# A minibinder for a Runella MarR family regulator

The target, a DNA-binding MarR family transcriptional regulator from Runella: MEKVLASGRIYSFEKFESMRQRSIGRLLWRLKRHVHLHIAPLLEKRGYTDIKMSSISLLVNIEEEGITSSELAKKLEVTKQAMSKAVKELEETGYVYSCPSEKDARASIIFLDDRGKEFLLDLNEEMQGMQARFEKAVSAKKYNQMVDTMCDLLAVLDAEE

The starting binder, of 63 residues: LYSIYELQEEIADAYLDASRRPGPDSPEAKRELSREIRRLLREYARETGNHSRAALIAYNVLD

The predicted pose of the binder on its target:
């Protein structure tokens, strides 16, 4: 059913819904959800039952030389309070540790602890399995074309900063 | 305060938690999940005042 709006534009729920299901934001969210639903039980079977999947973004952003909690919060676009809580939980479970900054005694530098490193290695193995699953489903050619296109788009967007 | 990134990750965790319960495809399970997601969206909008961003996130994440 179509409706003519005061602006003279035509609204159709069916057309809107069809367009929404093809939008990049919707597709990225749905793919991310499917990846998380597949990977999380596999990591749980390896013994990672005390970490939320949302914490992966925190762990992958910890550089070899560490990262301050303030910089990490800025990078992930979360509040300092939320970051402090997440870091504390990850310290208590052995995924990260912190040290005082030599440049600023009130700042903490966050490092991967041994369990954090093991988790990322195991995560990488499970992600390789997920890639194989996608390649079987749609072909290696199609999958890699999608990945290459996503990388190309990100290179352009990152350069616009 | 919440960021949109943090809200989206909490929504993803809600989907994951729902998938672990018995009968995740039942109408009751889907209604419960939808209610939890809408609660998170309302909380975000209330705390930040950003109702348009809550609507954008709903556009992407709700079935």
């Amino acid at each position: 059913m179509e409706k003519v709006l005061a602006s003279g534009r035509i609204y159709s729920f069916e057309k809107f819904e069809s367009m929404r299901q093809r939008s990049i934001g919707r597709l990225l969210w749905r793919l991310k959800r499917h990846v998380h639903l597949h990977i999380a039980p596999l990591l749980e079977k390896r013994g990672y039952t005390d970490i939320k999947m949302s914490s992966i973004s925190l762990l992958v952003n910890i550089e070899e030389e560490g990262i301050t909690s303030s910089e990490l919060a800025k990078k992930l676009e979360v509040t300092k309070q939320a970051m402090s809580k997440a870091v504390k939980e990850l310290e208590e479970t052995g995924y990260v540790y912190s040290c005082p900054s030599e440049k600023d005694a009130r700042a903490s530098i966050i490092f991967l602890d041994d369990r954090g490193k093991e988790f990322l290695l195991d995560l990488n193995e499970e992600m390789q399995g997920m890639q194989a699953r996608f390649e079987k489903a749609v072909s290696a050619k199609k999958y890699n074309q999608m990945v290459d296109t996503m990388c190309d788009l990100l290179a352009v967007l990152d350069a616009e900063e | 305060l919440y960021s949109i990134y943090e809200l989206q990750e909490e929504i993803a965790d809600a989907y994951l938690d729902a998938s672990r319960r018995p009968g995740p495809d039942s109408p009751e399970a889907k209604r419960e999940l939808s209610r939890e997601i809408r609660r998170l969206l309302r909380e975000y909008a209330r705390e930040t005042g950003n109702h348009s961003r809550a609507a954008l996130i709903a556009y992407n994440v709700l079935d």

The site is largely helical. Binder helix 1 lies across target Trp29, Lys32, Arg33 and Ser54, with the binder's N-terminus beside the target loop from Glu77 to Thr79. Helix 3 and the C-terminal tail meet target Arg20, Arg26 and Trp29.

All structures and effects here come from computed models, not measurements. Each mutant is compared with the template, the best design so far.

## Serine 3 to threonine

This mutation leaves predicted affinity about unchanged. Both side chains carry a hydroxyl, and both rest against target Glu77 and hydrogen-bond to its backbone. Binder Glu6 gains hydrogen bonds to target Thr79 without evident benefit, and the template keeps serine.

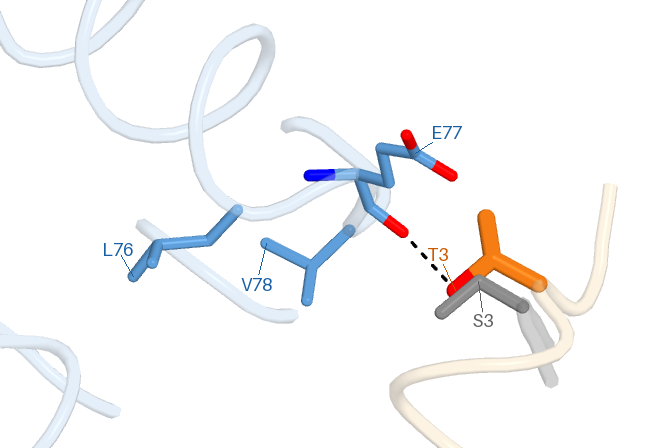
Serine 3 to threonine beside target Leu76, Glu77 and Val78, with the old side chain gray, the new one orange and target residues blue. In every panel, a dashed line is a polar contact in that particular model; the description keeps to bonds found in a majority of the models.

## Valine 61 to asparagine, leucine 62 to tyrosine

Introduced together, these mutations are a predicted setback for binding. Binder Val61 lies against target Trp29, while the Leu62 backbone hydrogen-bonds to target Arg20 and Arg26. The mutant cannot be placed reliably; either the polar asparagine or the bulky tyrosine could be responsible.

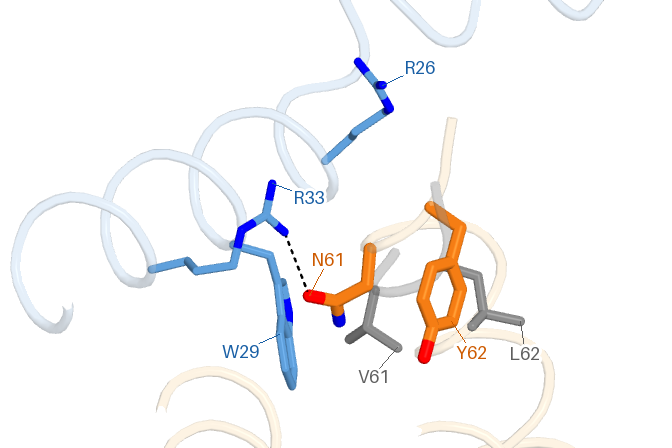
Valine 61 to asparagine and leucine 62 to tyrosine, with target Arg26, Trp29 and Arg33.

## Tyrosine 15 to leucine

Modelling this mutation suggests poorer binding. In helix 1, tyrosine packs against target Trp29 and Arg33 and hydrogen-bonds to the arginine. Leucine has neither the flat ring nor the hydroxyl, which may be why its binding mode is uncertain.

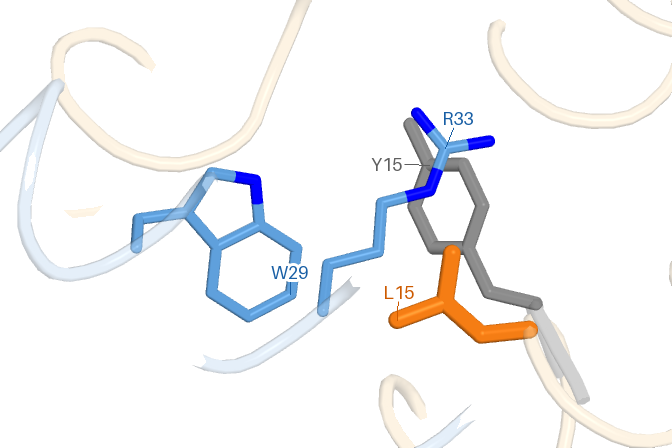
Tyrosine 15 to leucine, with target Trp29 and Arg33.

## Tyrosine 5 to histidine, glutamine 8 to phenylalanine

The expected effect on affinity is negligible. The original helix 1 residues only graze target Leu76 and Trp29, respectively. His5 now meets target Glu77 and Phe8 meets Trp29, but added contact brings no net gain, and neither is kept.

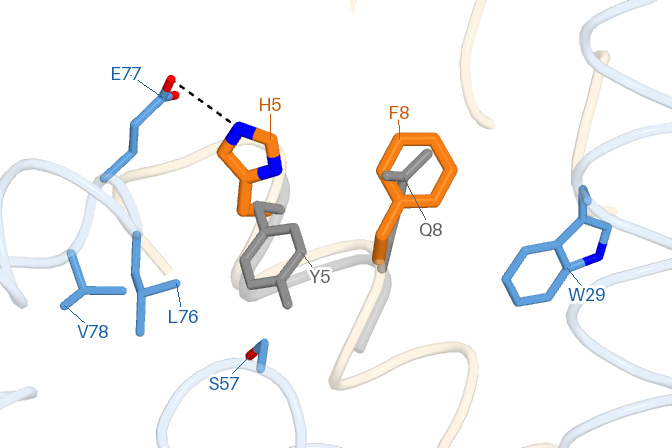
Tyrosine 5 to histidine and glutamine 8 to phenylalanine, with target Trp29, Leu76 and Glu77.

## Asparagine 60 to arginine

With this mutation, the predicted interaction is undermined. Asn60, in helix 3, sits against target Gly25 and hydrogen-bonds to the Arg26 backbone. A long, positive side chain probably suits this close approach between target arginines poorly, and no dependable arrangement emerges.

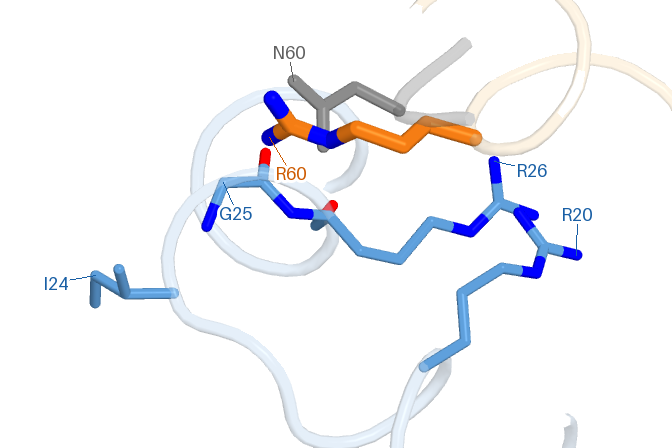
Asparagine 60 to arginine, laid onto the template's pose, with target Arg20, Gly25 and Arg26.

## Isoleucine 11 to valine, leucine 62 to methionine

This pair keeps predicted affinity about the same. The smaller Val11 still reaches target Trp29. Met62 preserves the hydrogen bonds to target Arg20 and Arg26, which use the binder's backbone. The template stays as it is.

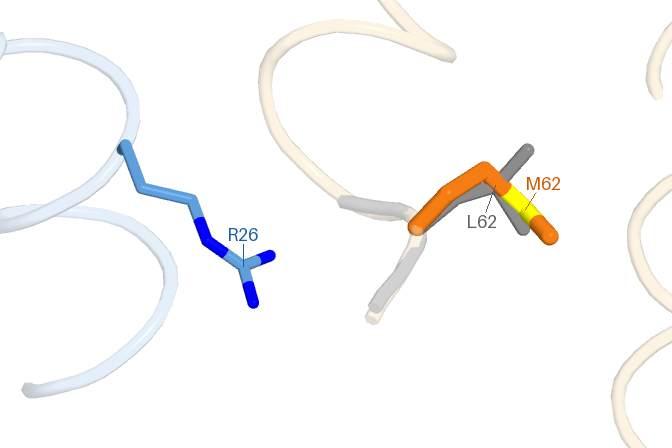
Leucine 62 to methionine, with target Arg26.

## Glutamate 9 to asparagine, leucine 16 to isoleucine

These helix 1 mutations are a predicted improvement for binding. Position 9 gives up its salt bridge to target Lys32 but stays against Ser54. Position 16 trades target Leu37 for Met53 while retaining Ala40, and binder Tyr15 gains packing and a hydrogen bond with target His36. Hydrophobic repacking may outweigh the lost charge pair, though neither mutation is tested alone. Both enter the template.

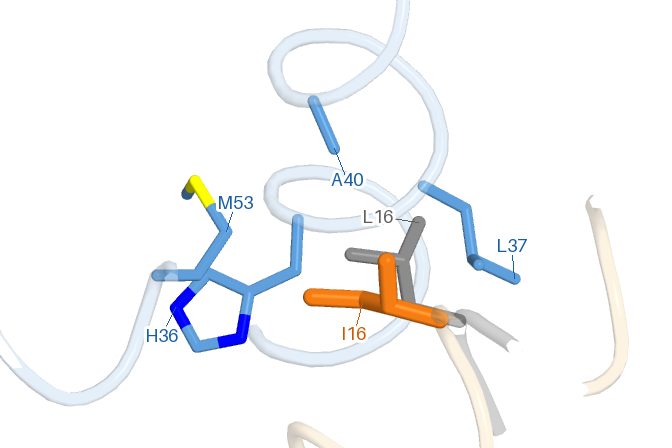
Leucine 16 to isoleucine, with target His36, Leu37, Ala40 and Met53.

## Tyrosine 59 to asparagine

The model suggests weaker binding for this mutant. The helix 3 tyrosine packs against target Phe16 and Arg20. Asparagine hydrogen-bonds to that arginine and, through its backbone, to target Arg26, but loses Phe16. Binder Tyr15 also leaves target His36 and Leu37 for a hydrogen bond to Arg33. In this template, the new polar contacts apparently fail to repay the lost packing.

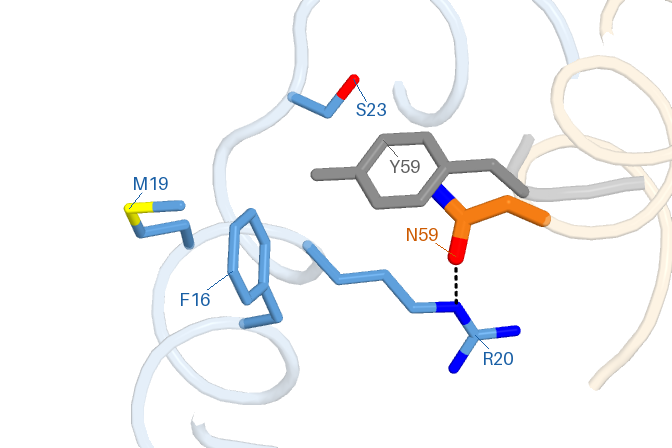
Tyrosine 59 to asparagine, with target Phe16, Arg20 and Ser23.

## Asparagine 60 to aspartate, aspartate 63 to proline

The expected effect on affinity is strongly detrimental, and the mutant's placement is unreliable. Aspartate cannot donate a side-chain hydrogen bond to the target Arg26 backbone as Asn60 can. Proline removes the tail's salt bridge to that arginine and constrains the chain. Either could contribute.

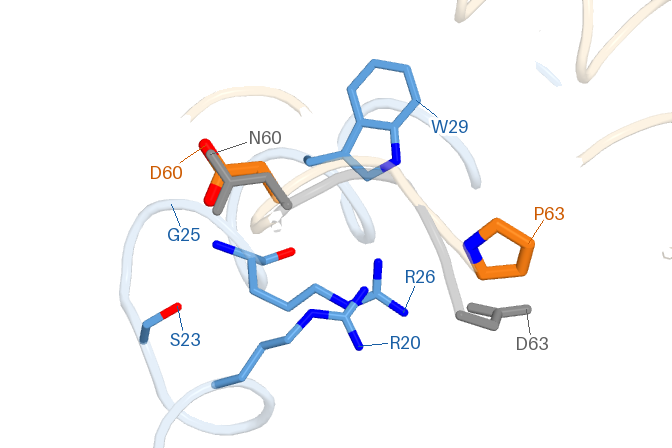
Asparagine 60 to aspartate and aspartate 63 to proline, with target Arg20, Gly25 and Arg26.

## Alanine 12 to methionine

Due to this mutation, the modelled interaction is reinforced. Alanine, in helix 1, only brushes target His36, whereas methionine reaches Trp29, Lys32, Arg33 and His36. Its flexible, unbranched chain seems to fill the space among their rings and aliphatic stems. Binder Tyr15 shifts from target His36 to hydrogen-bond with Arg33, which also forms a salt bridge with binder Asp63. Met12 joins the template.

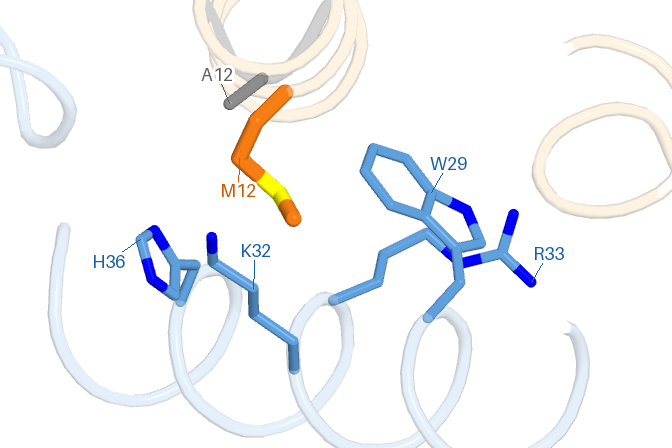
Alanine 12 to methionine, with target Trp29, Lys32, Arg33 and His36.

## Asparagine 9 to aspartate, valine 61 to isoleucine

Together these lower predicted affinity. Asp9 adds a hydrogen bond to target Ser57, and Ile61 retains target Trp29 while adding a backbone bond to Arg26. Elsewhere, binder Glu6 loses its bond to the target Thr79 backbone, and binder Asp13 leaves target Lys52. These losses may outweigh the gains, but neither mutation can be singled out.

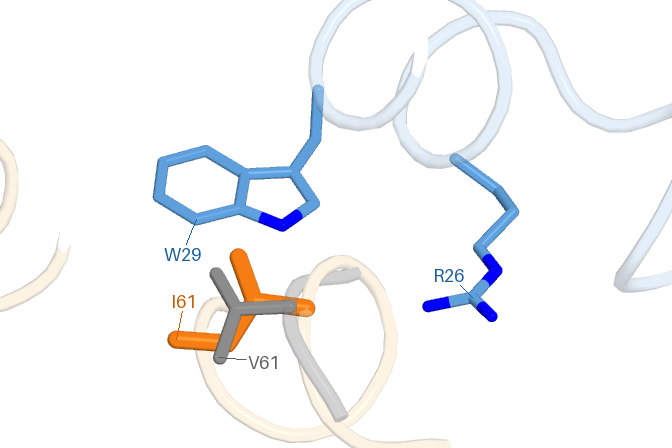
Valine 61 to isoleucine, with target Arg26 and Trp29.

## Tyrosine 5 to glutamine, tyrosine 59 to asparagine

In this binder, the pair is predicted to improve binding. Gln5 extends the contact from target Glu77 to Val78, and binder Glu6 now packs against target Thr79. Asn59 stays against target Arg20 and moves its backbone hydrogen bond to Arg26, while binder Asp63 loses its Arg26 salt bridge.

Asn59 alone was unfavorable earlier, so the gain may come from Gln5 or depend on the newer Met12 background. Both mutations are carried forward.

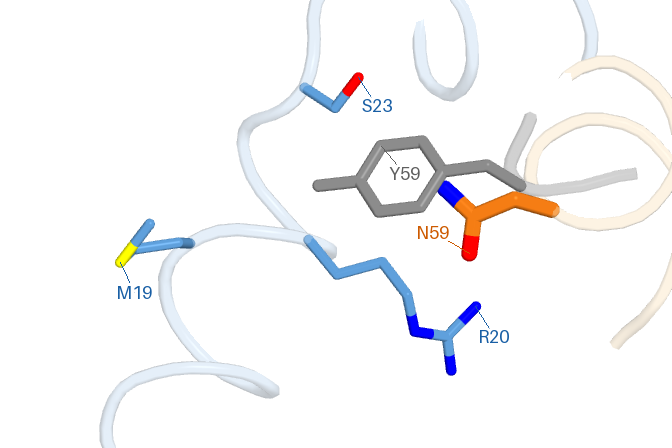
Tyrosine 59 to asparagine, with target Met19, Arg20 and Ser23.

## Serine 3 to threonine, aspartate 13 to glutamate

Modelling these mutations suggests better binding. Thr3 keeps the bond to the target Glu77 backbone and packs against Glu77 and Val78. In helix 1, Asp13 hydrogen-bonds to target Ser54; the longer glutamate lies along Lys52 and reaches the backbone of Met53 and Ser54, where amide groups suit a carboxylate. Threonine's earlier neutrality points toward Glu13, though the template has since changed. Both are kept.

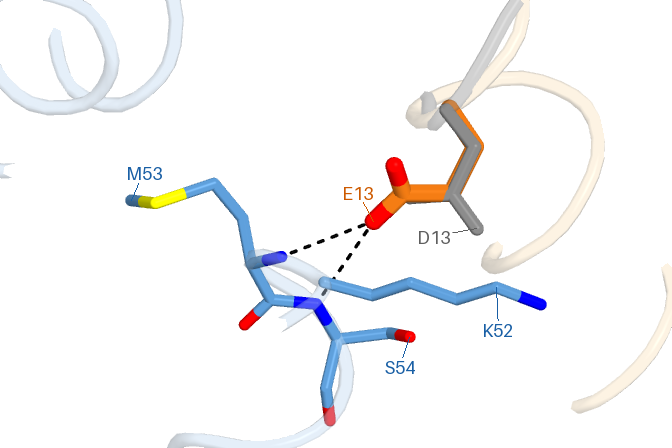
Aspartate 13 to glutamate, with target Lys52, Met53 and Ser54.

## Glutamate 6 to tyrosine

The predicted effect on affinity is severely detrimental. Near the start of helix 1, Glu6 fits against target Val78, Thr79 and Ala82, hydrogen-bonding to the threonine's backbone and side chain. Tyrosine retains only Ala82, and binder Tyr2 also loses target Thr79. A large ring apparently cannot replace the carboxylate here.

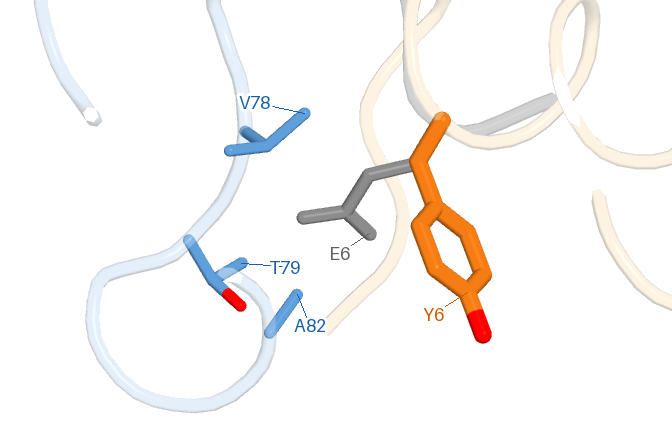
Glutamate 6 to tyrosine, with target Val78, Thr79 and Ala82.

## Glutamate 6 to asparagine

This mutation undermines the modelled interaction. Asparagine keeps target Val78 and the Thr79 backbone bond, but loses Ala82 and the bond to the threonine side chain. It costs less than tyrosine, suggesting that a small polar group does part of the job, while glutamate's reach and charge complete it.

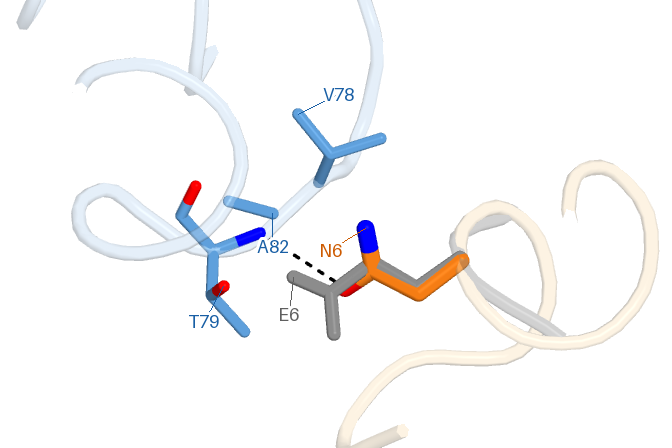
Glutamate 6 to asparagine, with target Val78, Thr79 and Ala82.

## Isoleucine 11 to tyrosine, methionine 12 to tyrosine

These mutations sharply lower predicted affinity. Both original residues lie against target Trp29, with Met12 also contacting Lys32, Arg33 and His36. Adjacent rings may overcrowd this patch, but the mutant has no trustworthy binding mode to confirm it.

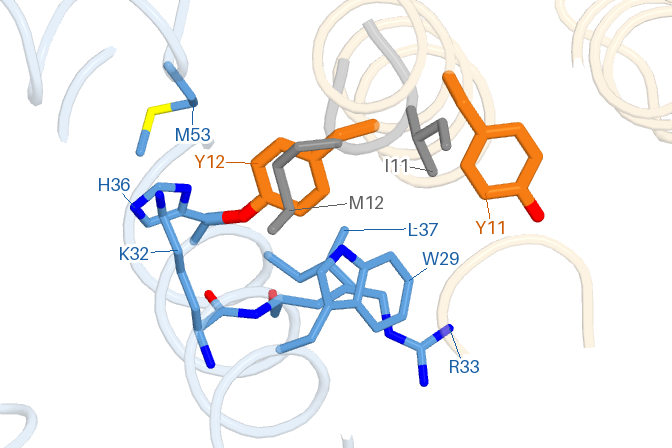
Isoleucine 11 to tyrosine and methionine 12 to tyrosine, with target Trp29, Lys32, Arg33 and His36.

## Asparagine 59 to alanine

This is predicted to be a roughly neutral change for binding. Asparagine hydrogen-bonds to target Arg20 and Arg26, whereas alanine scarcely reaches either. The contacts do not explain this tolerance, which suggests that Asn59 contributes little. The template nevertheless retains it.

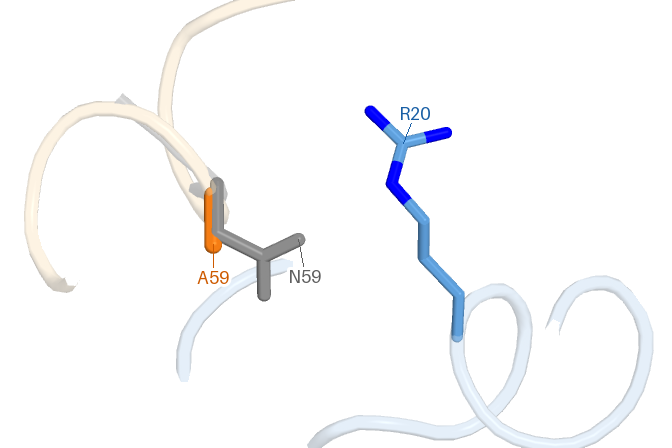
Asparagine 59 to alanine, with target Arg20.

## Methionine 12 to leucine, serine 19 to threonine

The model suggests far poorer binding. Met12 is well surrounded by target side chains, while Ser19, further along helix 1, just skims target Leu37. Neither replacement holds a consistent contact, and binder Tyr2, Thr3 and Asn60 lose packing too. Branched leucine may fit badly where methionine lies, although Thr19 could also be responsible.

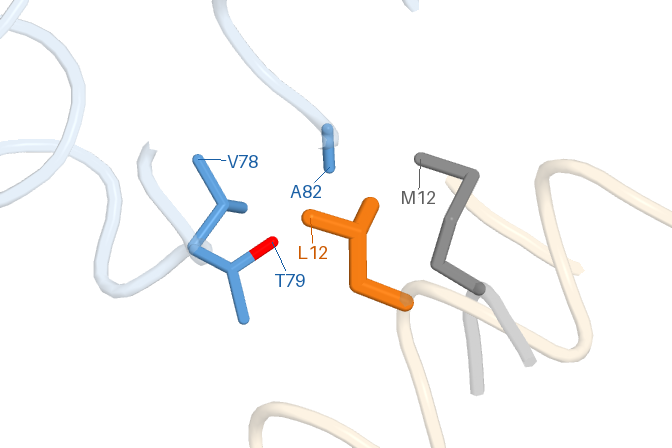
Methionine 12 to leucine, with the old binder laid onto the new pose, beside target Val78, Thr79 and Ala82.

## The resulting binder

The best design carries Thr3, Gln5, Asn9, Met12, Glu13, Ile16 and Asn59: LYTIQELQNEIMEAYIDASRRPGPDSPEAKRELSREIRRLLREYARETGNHSRAALIANNVLD

It is predicted to bind far better than the starting binder, with a confidently modelled interface.

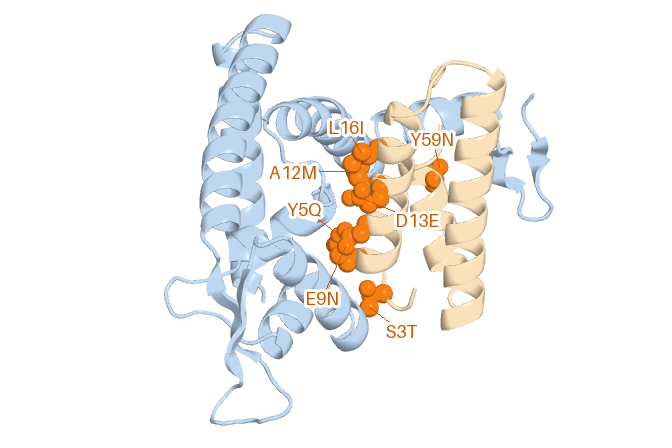
The final complex, with the target pale blue, the binder pale orange and the mutated side chains as orange spheres.

## What this target wants

The predictions favor a binder whose helix 1 covers the patch around target Trp29 and Arg33, with flexible methionine at position 12, tyrosine at 15 and a modest aliphatic residue at 11. Isoleucine at binder position 16, favored together with Asn9, extends the packing to target Met53.

They also favor glutamates that reach target backbone: position 6 at Thr79 and, less certainly, position 13 at Met53 and Ser54. Serine or threonine at binder position 3 engages target Glu77. At the other end, binder Asn60 and the tail hold the region of target Arg20 and Arg26, with Val61 against Trp29 and Asp63 paired with Arg33. Binder position 59 tolerates alanine in the final design.

The binder substitutions to avoid, by these models, are tyrosine or asparagine at 6, leucine at 15 and arginine at 60. Paired tyrosines at 11 and 12, Leu12 with Thr19, Asp60 with Pro63, Asn61 with Tyr62, and Asp9 with Ile61 are disfavored as combinations.